# Shaping a minibinder against a DUF1259 protein

The target is a DUF1259 domain-containing protein from the bacterial family Planococcaceae, and the sequence here may be just one of its domains. The binding site spans a helical stretch, the loop that follows it and neighbouring strands.

Target sequence: MKGLDKAMHTASLKTAAEKISFLLDAEIERTDGLWQIRKQRLVKNSENTFCMMNFSVEVGPFDENGIAVNKASVFLLPEELPHFTSALWRHPISFPTNFSQSQTVEQHLYCLHLESKEPPEDFVERLAGALQIILE

Starting minibinder, 72 residues long: SAEENALRFLGNQIEYYSERGDTEKLELLLAILRRFEEAETEEEVEEAFDEFEEFLIEKADPESFPYFSFNN

Co-folded model of the target and the binder:
């Protein structure tokens, strides 16, 4: 029974990793027992100049129920911040009570920091939805 | 639910402007809260969402966007 339970837990994590990779259109790098995604997005600013904006996601450690510590850092243009934030809050998947958000400002950019303890699929589905809004 | 998320964020906005004594923005936010509370149809809920989003885009201080710290 222990071997079957471990095998089912491992398969559940593989499924979660595949979904997260699909949602973010990115490969997961596994480092020190954590899942890490780093991606760049190309944006056109108000001066019609293209720039590269980063985001990153870190998932782990996991508990036995598939709950993980989730962290994300998302660089945003000032005009993107209200649309991204609104998309996060309007998403059908409710935030857990431990969800947090903060921001830092550098010159003309915002870096949003998101953190929660929840199934990483839920965290990433919400994040991907908000990213989709600003990519369009 | 999306309404639960929006009300949590709306509450954070109300607290932000209340602490800073910005009665004009506070009155706008309280009116939005009332629209959510009085909404009976999906269309009325969506109108409340749209009004809140418009406030965030046009009126809100960028520094008011919520942040929470675990360091306390």
């Amino acid at each position: 029974m222990k071997g079957l339970d471990k095998a089912m837990h491992t398969a559940s994590l593989k499924t979660a990793a595949e979904k997260i990779s699909f949602l973010l259109d990115a490969e997961i790098e596994r480092t020190d027992g954590l899942w890490q995604i780093r991606k760049q997005r190309l944006v056109k600013n108000s001066e019609n100049t293209f720039c590269m904006m980063n985001f990153s996601v870190e998932v782990g450690p996991f508990d036995e129920n598939g709950i993980a510590v989730n962290k994300a850092s998302v660089f945003l243009l000032p005009e993107e911040l209200p649309h991204f934030t609104s998309a996060l809050w309007r998403h059908p998947i409710s935030f857990p009570t431990n969800f947090s958000q903060s921001q830092t400002v550098e010159q003309h950019l915002y870096c949003l920091h998101l953190e929660s303890k929840e199934p990483p699929e839920d965290f990433v589905e919400r994040l991907a939805g908000a990213l989709q809004i600003i990519l369009e | 639910s999306a309404e639960e998320n929006a009300l949590r964020f709306l509450g954070n906005q109300i607290e932000y402007y209340s602490e800073r004594g910005d009665t004009e923005k506070l009155e706008l936010l309280l009116a939005i809260l009332r629209r959510f509370e009085e909404a009976e149809t999906e269309e009325e809920v969506e109108e409340a969402f749209d009004e809140f989003e418009e406030f965030l885009i046009e009126k809100a201080d960028p520094e008011s966007f919520p942040y929470f710290s675990f360091n306390n």

Every structure and outcome here is a computer prediction, with nothing measured at the bench. Each trial applies one or more swaps to the baseline, the best design so far, and is judged against it. Residues numbered up to 72 below are the binder's, and higher numbers are the target's.

## The binder's helices and tail

Trial 1 makes F9V, and the score is essentially unchanged. In the binder's first helix, Phe9 rests against the target's Thr85 and Trp89. The valine variant cannot be placed reliably, so contacts do not explain the tie. Phe9 stays.

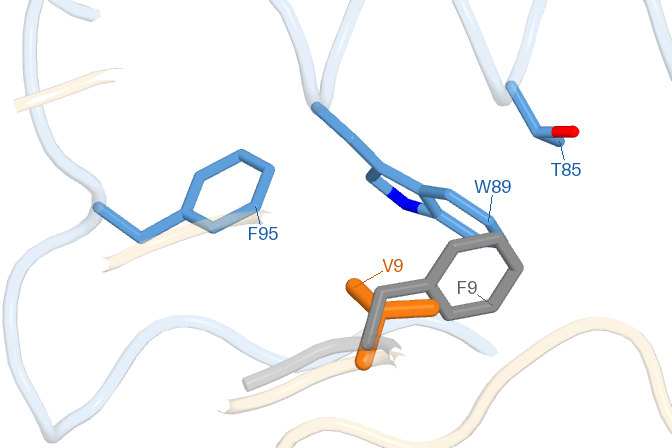
F9V beside target Thr85, Trp89 and Phe95, with the old side chain gray, the new one orange and target residues blue. In every panel, a dashed line is a polar contact in that particular model; the text counts only contacts that most of the models share.

Trial 2, E53K/I57F/F68I, is inferior by the score. In the third helix, Glu53 forms a salt bridge with target Arg90 and Ile57 lies against Pro82 and His83, while Phe68 in the tail loop only grazes the target. The variant's position is uncertain. Lysine may repel Arg90, but any of the swaps could be responsible.

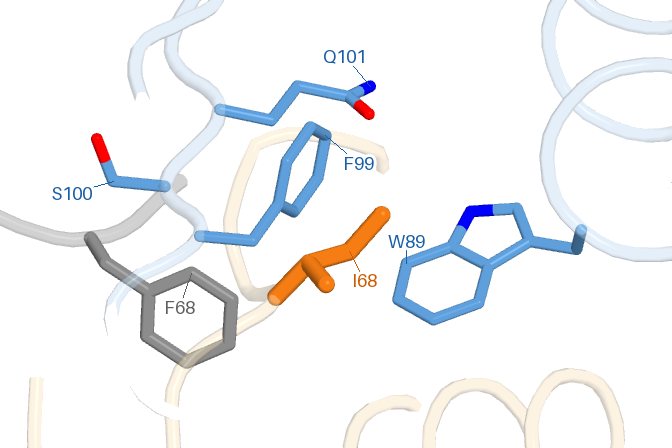
F68I near target Phe99, Ser100 and Gln101, with the variant laid onto the earlier pose.

With N5S/P66A/F70Y in trial 3, the modelled interaction gets stronger. Asn5 hydrogen-bonds to the target backbone at Trp89, His91, Ile93 and Phe95. The shorter Ser5 keeps only the Phe95 bond, and binder Glu4 loses its bond to Ser94. In the tail, Ala66 settles against Gln103, where proline merely brushed nearby residues, and Tyr70 finds no lasting partner. These contacts do not clearly explain the gain, but all three swaps enter the baseline.

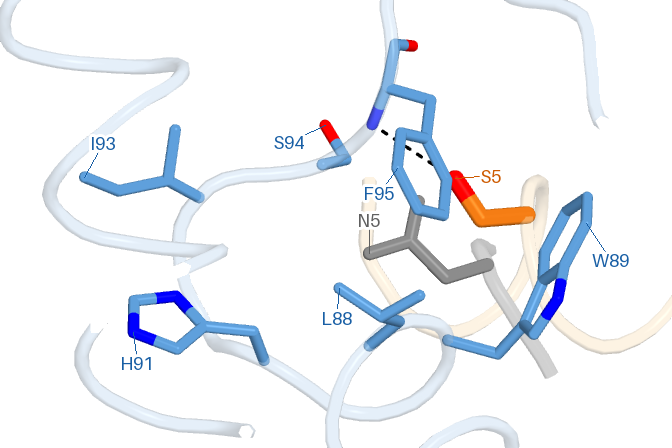
N5S among target Trp89, His91, Ile93, Ser94 and Phe95.

Trial 4 tries F49Y/E63I, which is far inferior by the score. Phe49 in the third helix leans on target Arg90, and Glu63 in the tail skims Gln103. With no dependable pose for the variant, the added hydroxyl and the lost charge both remain suspects.

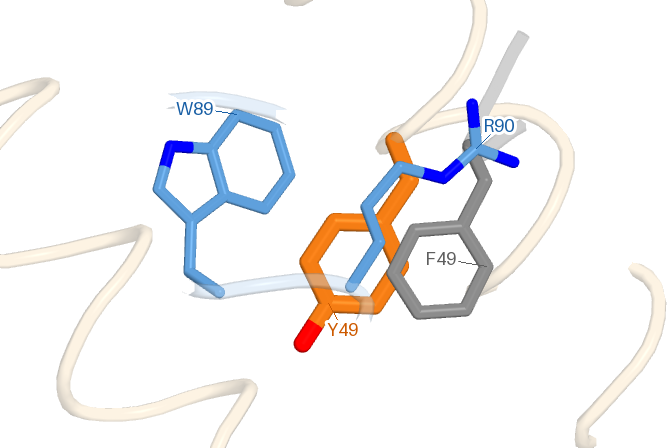
F49Y beside target Trp89 and Arg90.

E53A/F65M, in trial 5, weakens the modelled interaction. Alanine cannot form Glu53's salt bridge, and methionine replaces the ring that Phe65 sets against target Leu81, Pro82 and Thr85. Either loss could matter, and the new contacts are unresolved.

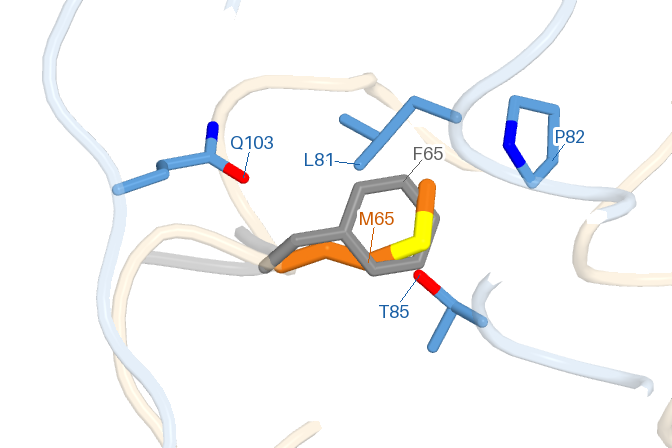
F65M near target Leu81, Pro82, Thr85 and Gln103.

## Around the target's Arg90

Trial 6 makes F49E and is far superior by the score. Where phenylalanine simply lay against Arg90, Glu49 forms a salt bridge with it and also contacts Trp89. Binder Arg8 gains a hydrogen bond to the backbone of Pro96. Glutamate probably suits this spot because its charged tip complements the arginine while its carbon stem can lie along the tryptophan. Glu49 joins the baseline.

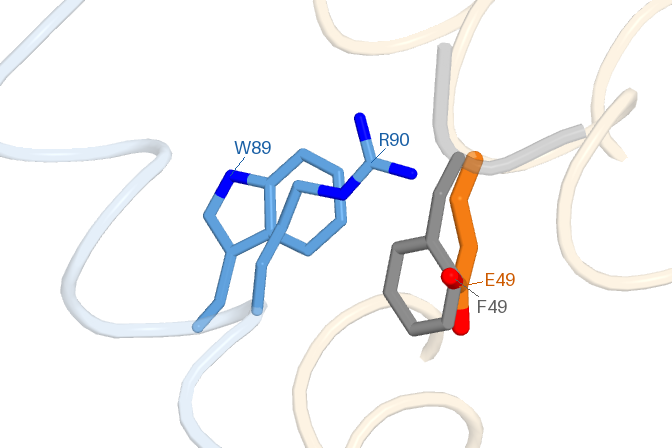
F49E beside target Trp89 and Arg90.

In trial 7, E53N makes the modelled interaction much weaker. Glu53 touches target Ser86 and Trp89 and pairs with Arg90, whereas Asn53 offers only a hydrogen bond to Ser86. That bond apparently cannot make up for the lost charge and reach.

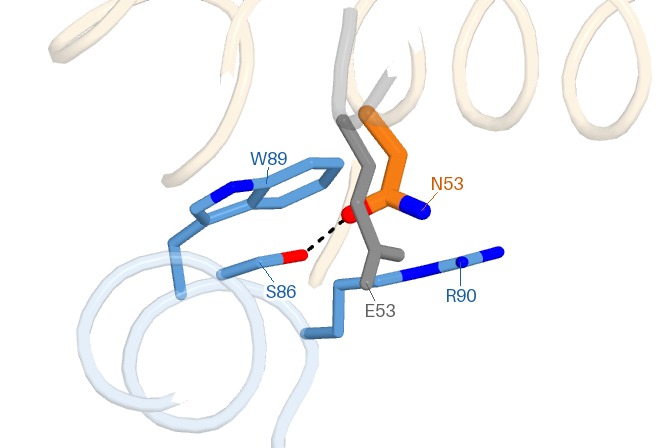
E53N with target Ser86, Trp89 and Arg90.

Trial 8, E53F, is far inferior by the score. The variant has no trustworthy pose, but phenylalanine cannot form a salt bridge with Arg90. Hydrophobic bulk seems no better a substitute for the acid than a small amide.

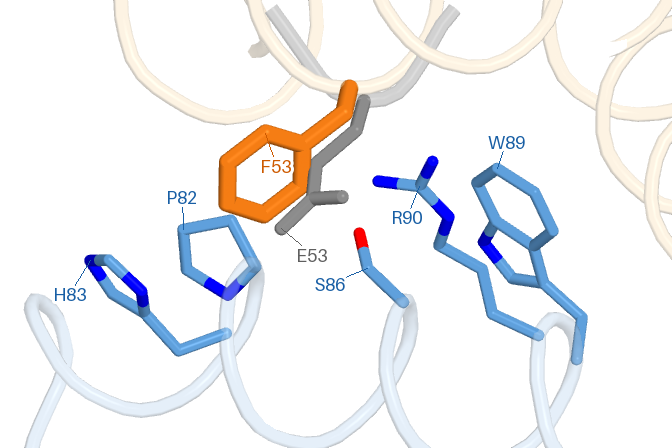
E53F near target His83, Ser86, Trp89 and Arg90.

Trial 9 combines F9L/E53H/A66M, and the modelled interaction weakens sharply. Leu9 keeps target Trp89 but loses Thr85, and Met66 meets Gln103. His53 hydrogen-bonds to Ser86 and touches Arg90 without a salt bridge. Glu49's salt bridge also disappears, as does Arg8's bond to Phe95. The result fits a need for Glu53, though the other swaps may contribute.

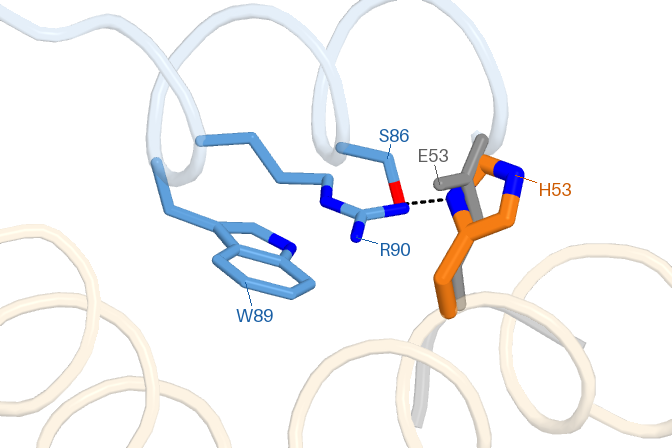
E53H with target Ser86, Trp89 and Arg90.

## From the target's helix to its strands

Trial 10 introduces F65L, which proves far inferior by the score. Leu65 retains the contact with target Leu81 and the backbone hydrogen bond to Gln101, but no longer reaches Pro82 or Thr85. Arg8 also lets go of Phe95. Both side chains are hydrophobic, so the ring's breadth is probably what counts.

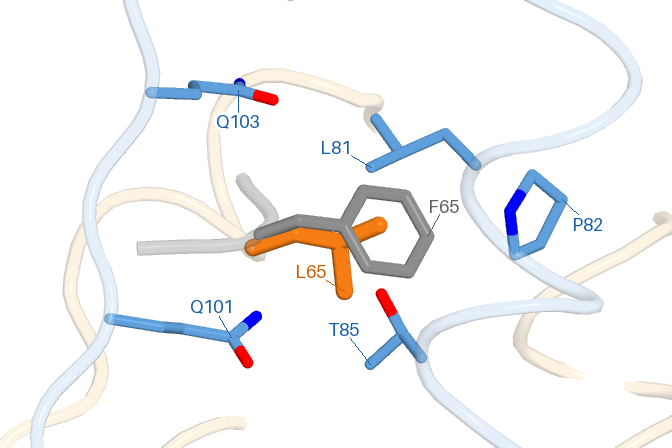
F65L among target Leu81, Pro82, Thr85 and Gln101.

After P62H/Y67L in trial 11, the modelled interaction is much weaker. Pro62 sits against target Tyr110 and bonds through its backbone to Gln103, while His62 makes no stable contact. Tyr67 lies on Phe99 and pairs backbones with Gln101, while Leu67 moves to Val105 and His108. The binder shifts, gaining contacts through Phe9 and Glu53 but losing Arg8's bonds to Phe95 and Pro96 and Glu49's contact with Trp89. Either swap might trigger the move.

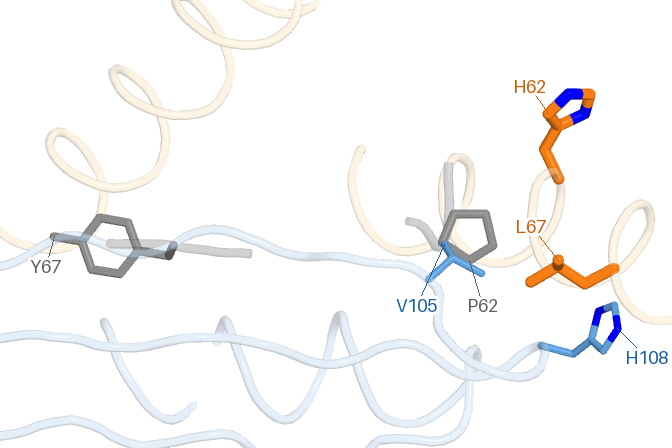
P62H/Y67L near target Val105 and His108, with the old binder laid onto the new pose.

## Around the target's Trp89 and Phe95

Trial 12, S5D/F9Y, is superior by the score. Asp5 preserves serine's contacts with Trp89 and Phe95 and adds Ser94. Tyr9 still covers Thr85 and Trp89, but also reaches Phe95 and hydrogen-bonds to Gln101. Further hydrogen bonds link binder Glu49 to Arg90, Glu63 to Tyr110 and Phe65 to Gln103, although Arg8 loses its bond to Phe95. A ring with a polar tip plausibly suits this mixed surface, but neither swap is tested alone. Both enter the baseline.

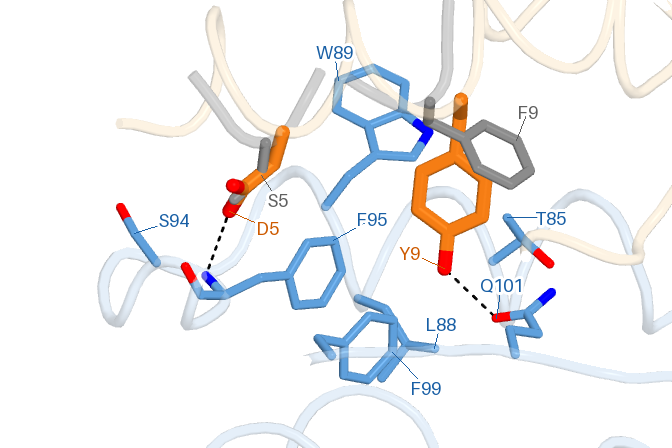
S5D/F9Y among target Thr85, Trp89, Ser94, Phe95 and Gln101.

## The tail beside the target's Gln103 and Tyr110

Trial 13 makes P62L/Y67G, leaving the score about level. Leu62 keeps proline's partners and adds target Pro78, Leu81 and Pro82. Gly67 nearly loses touch with the target, but binder Phe68 takes over both the Phe99 contact and the backbone pairing with Gln101. The recently gained hydrogen bonds from Glu49, Glu63 and Phe65 vanish, so gains and losses may cancel. The baseline stays.

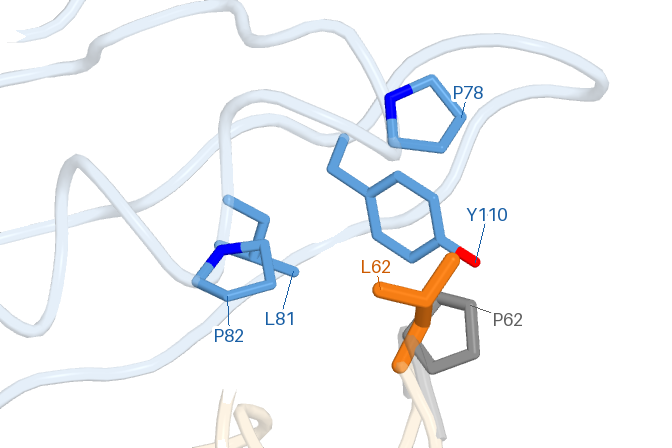
P62L beside target Pro78, Leu81, Pro82 and Tyr110.

With D50E/E63V in trial 14, the modelled interaction becomes far weaker. Asp50 in the third helix forms a salt bridge with target Arg90, which the longer Glu50 hardly meets despite its identical charge. Val63 trades the hydrogen bond to Tyr110 for packing, and its backbone bonds to Gln103 as Phe65's bond there is lost. The cost could come from either site.

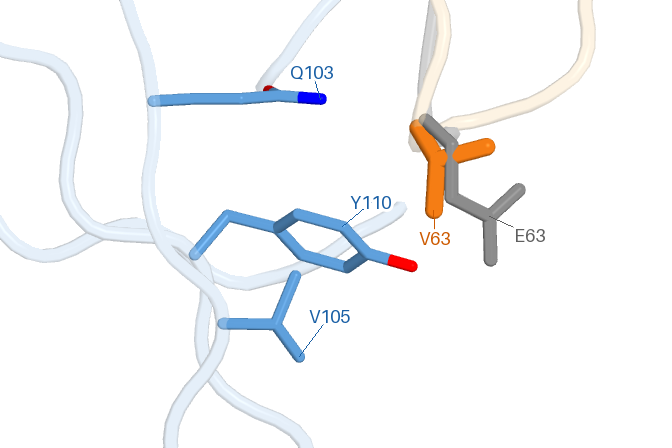
E63V near target Gln103, Val105 and Tyr110.

Trial 15, P62L/S69K, roughly ties the baseline and is not kept. Leu62 again spreads onto the target helix, while Lys69 gives up serine's contact with Asn98 and only brushes Phe99. Binder Phe68 engages Phe99 and Gln101, but Glu63's bond to Tyr110 and Phe65's to Gln103 drop out, suggesting another even trade.

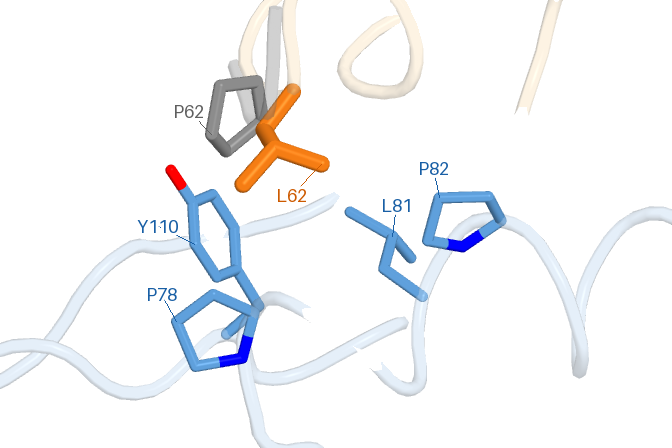
P62L with target Pro78, Leu81, Pro82 and Tyr110.

Trial 16 tests P62L alone, and the modelled interaction holds about steady. Leucine makes the same extra contacts, and Phe65 again loses its bond to target Gln103. The broader packing may come at the expense of the neighbouring backbone's fit. Pro62 stays.

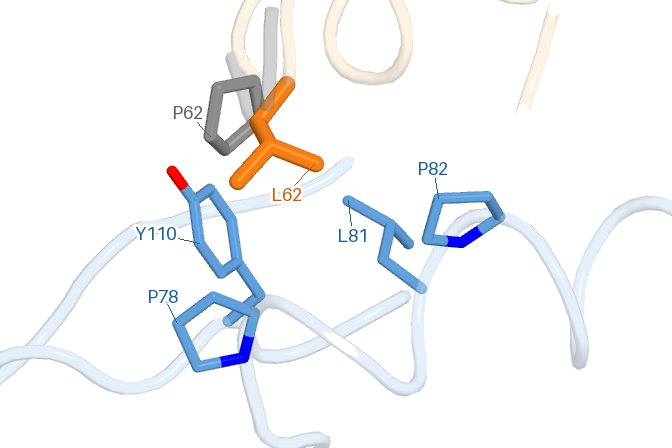
P62L near target Pro78, Leu81, Pro82 and Tyr110.

In trial 17, E63I/Y67R/S69A is far inferior by the score. Ile63 loses the hydrogen bond to target Tyr110 and bonds through its backbone to Gln103 in place of Phe65. Arg67 and Ala69 make only glancing contacts where their predecessors lay on Phe99 and Asn98, though Phe68 picks up the pairing with Gln101. The lost side-chain contacts probably matter, but no one swap can be singled out.

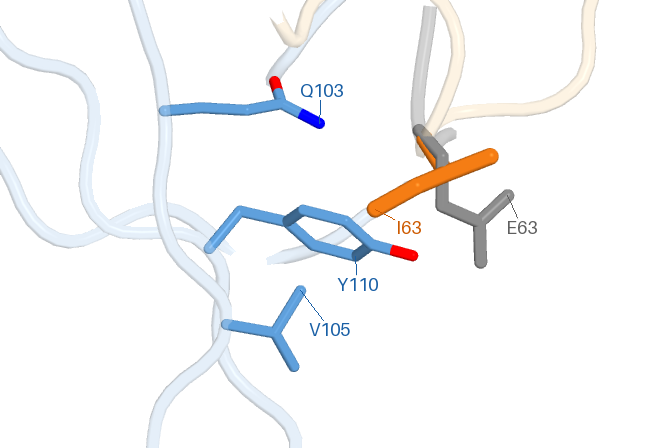
E63I near target Gln103, Val105 and Tyr110.

## What this target wants

The best design comes from trial 12. It differs from the start by N5D/F9Y/F49E/P66A/F70Y, is far superior by the score and has a confidently predicted interface.

Final sequence: SAEEDALRYLGNQIEYYSERGDTEKLELLLAILRRFEEAETEEEVEEAEDEFEEFLIEKADPESFAYFSYNN

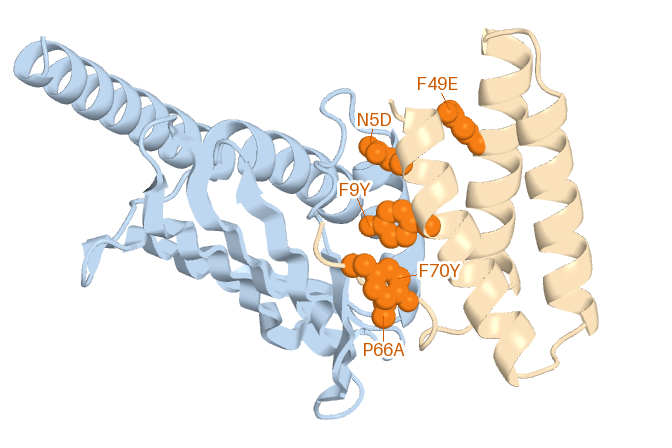
The final complex, with the target pale blue, the binder pale orange and side chains that differ from the start as orange spheres.

The predictions favor an acidic cluster of binder Glu49, Asp50 and Glu53 around target Arg90, with single swaps supporting both glutamates. They also favor Phe65's broad ring across target Leu81, Pro82 and Thr85. In the first helix, the preferred pairing is a short polar Asp5 and an aromatic, hydrogen-bonding Tyr9 against target Trp89 and Phe95, while Arg8 holds the backbone of the target's loop. The tail adds backbone bonds to Gln101 and Gln103, and its position 62 accepts proline or leucine.

The predictions argue against removing Glu53's charge or shrinking Phe65 to leucine. Valine or isoleucine in place of Glu63 also looks unfavorable, although those swaps only ever appear alongside others.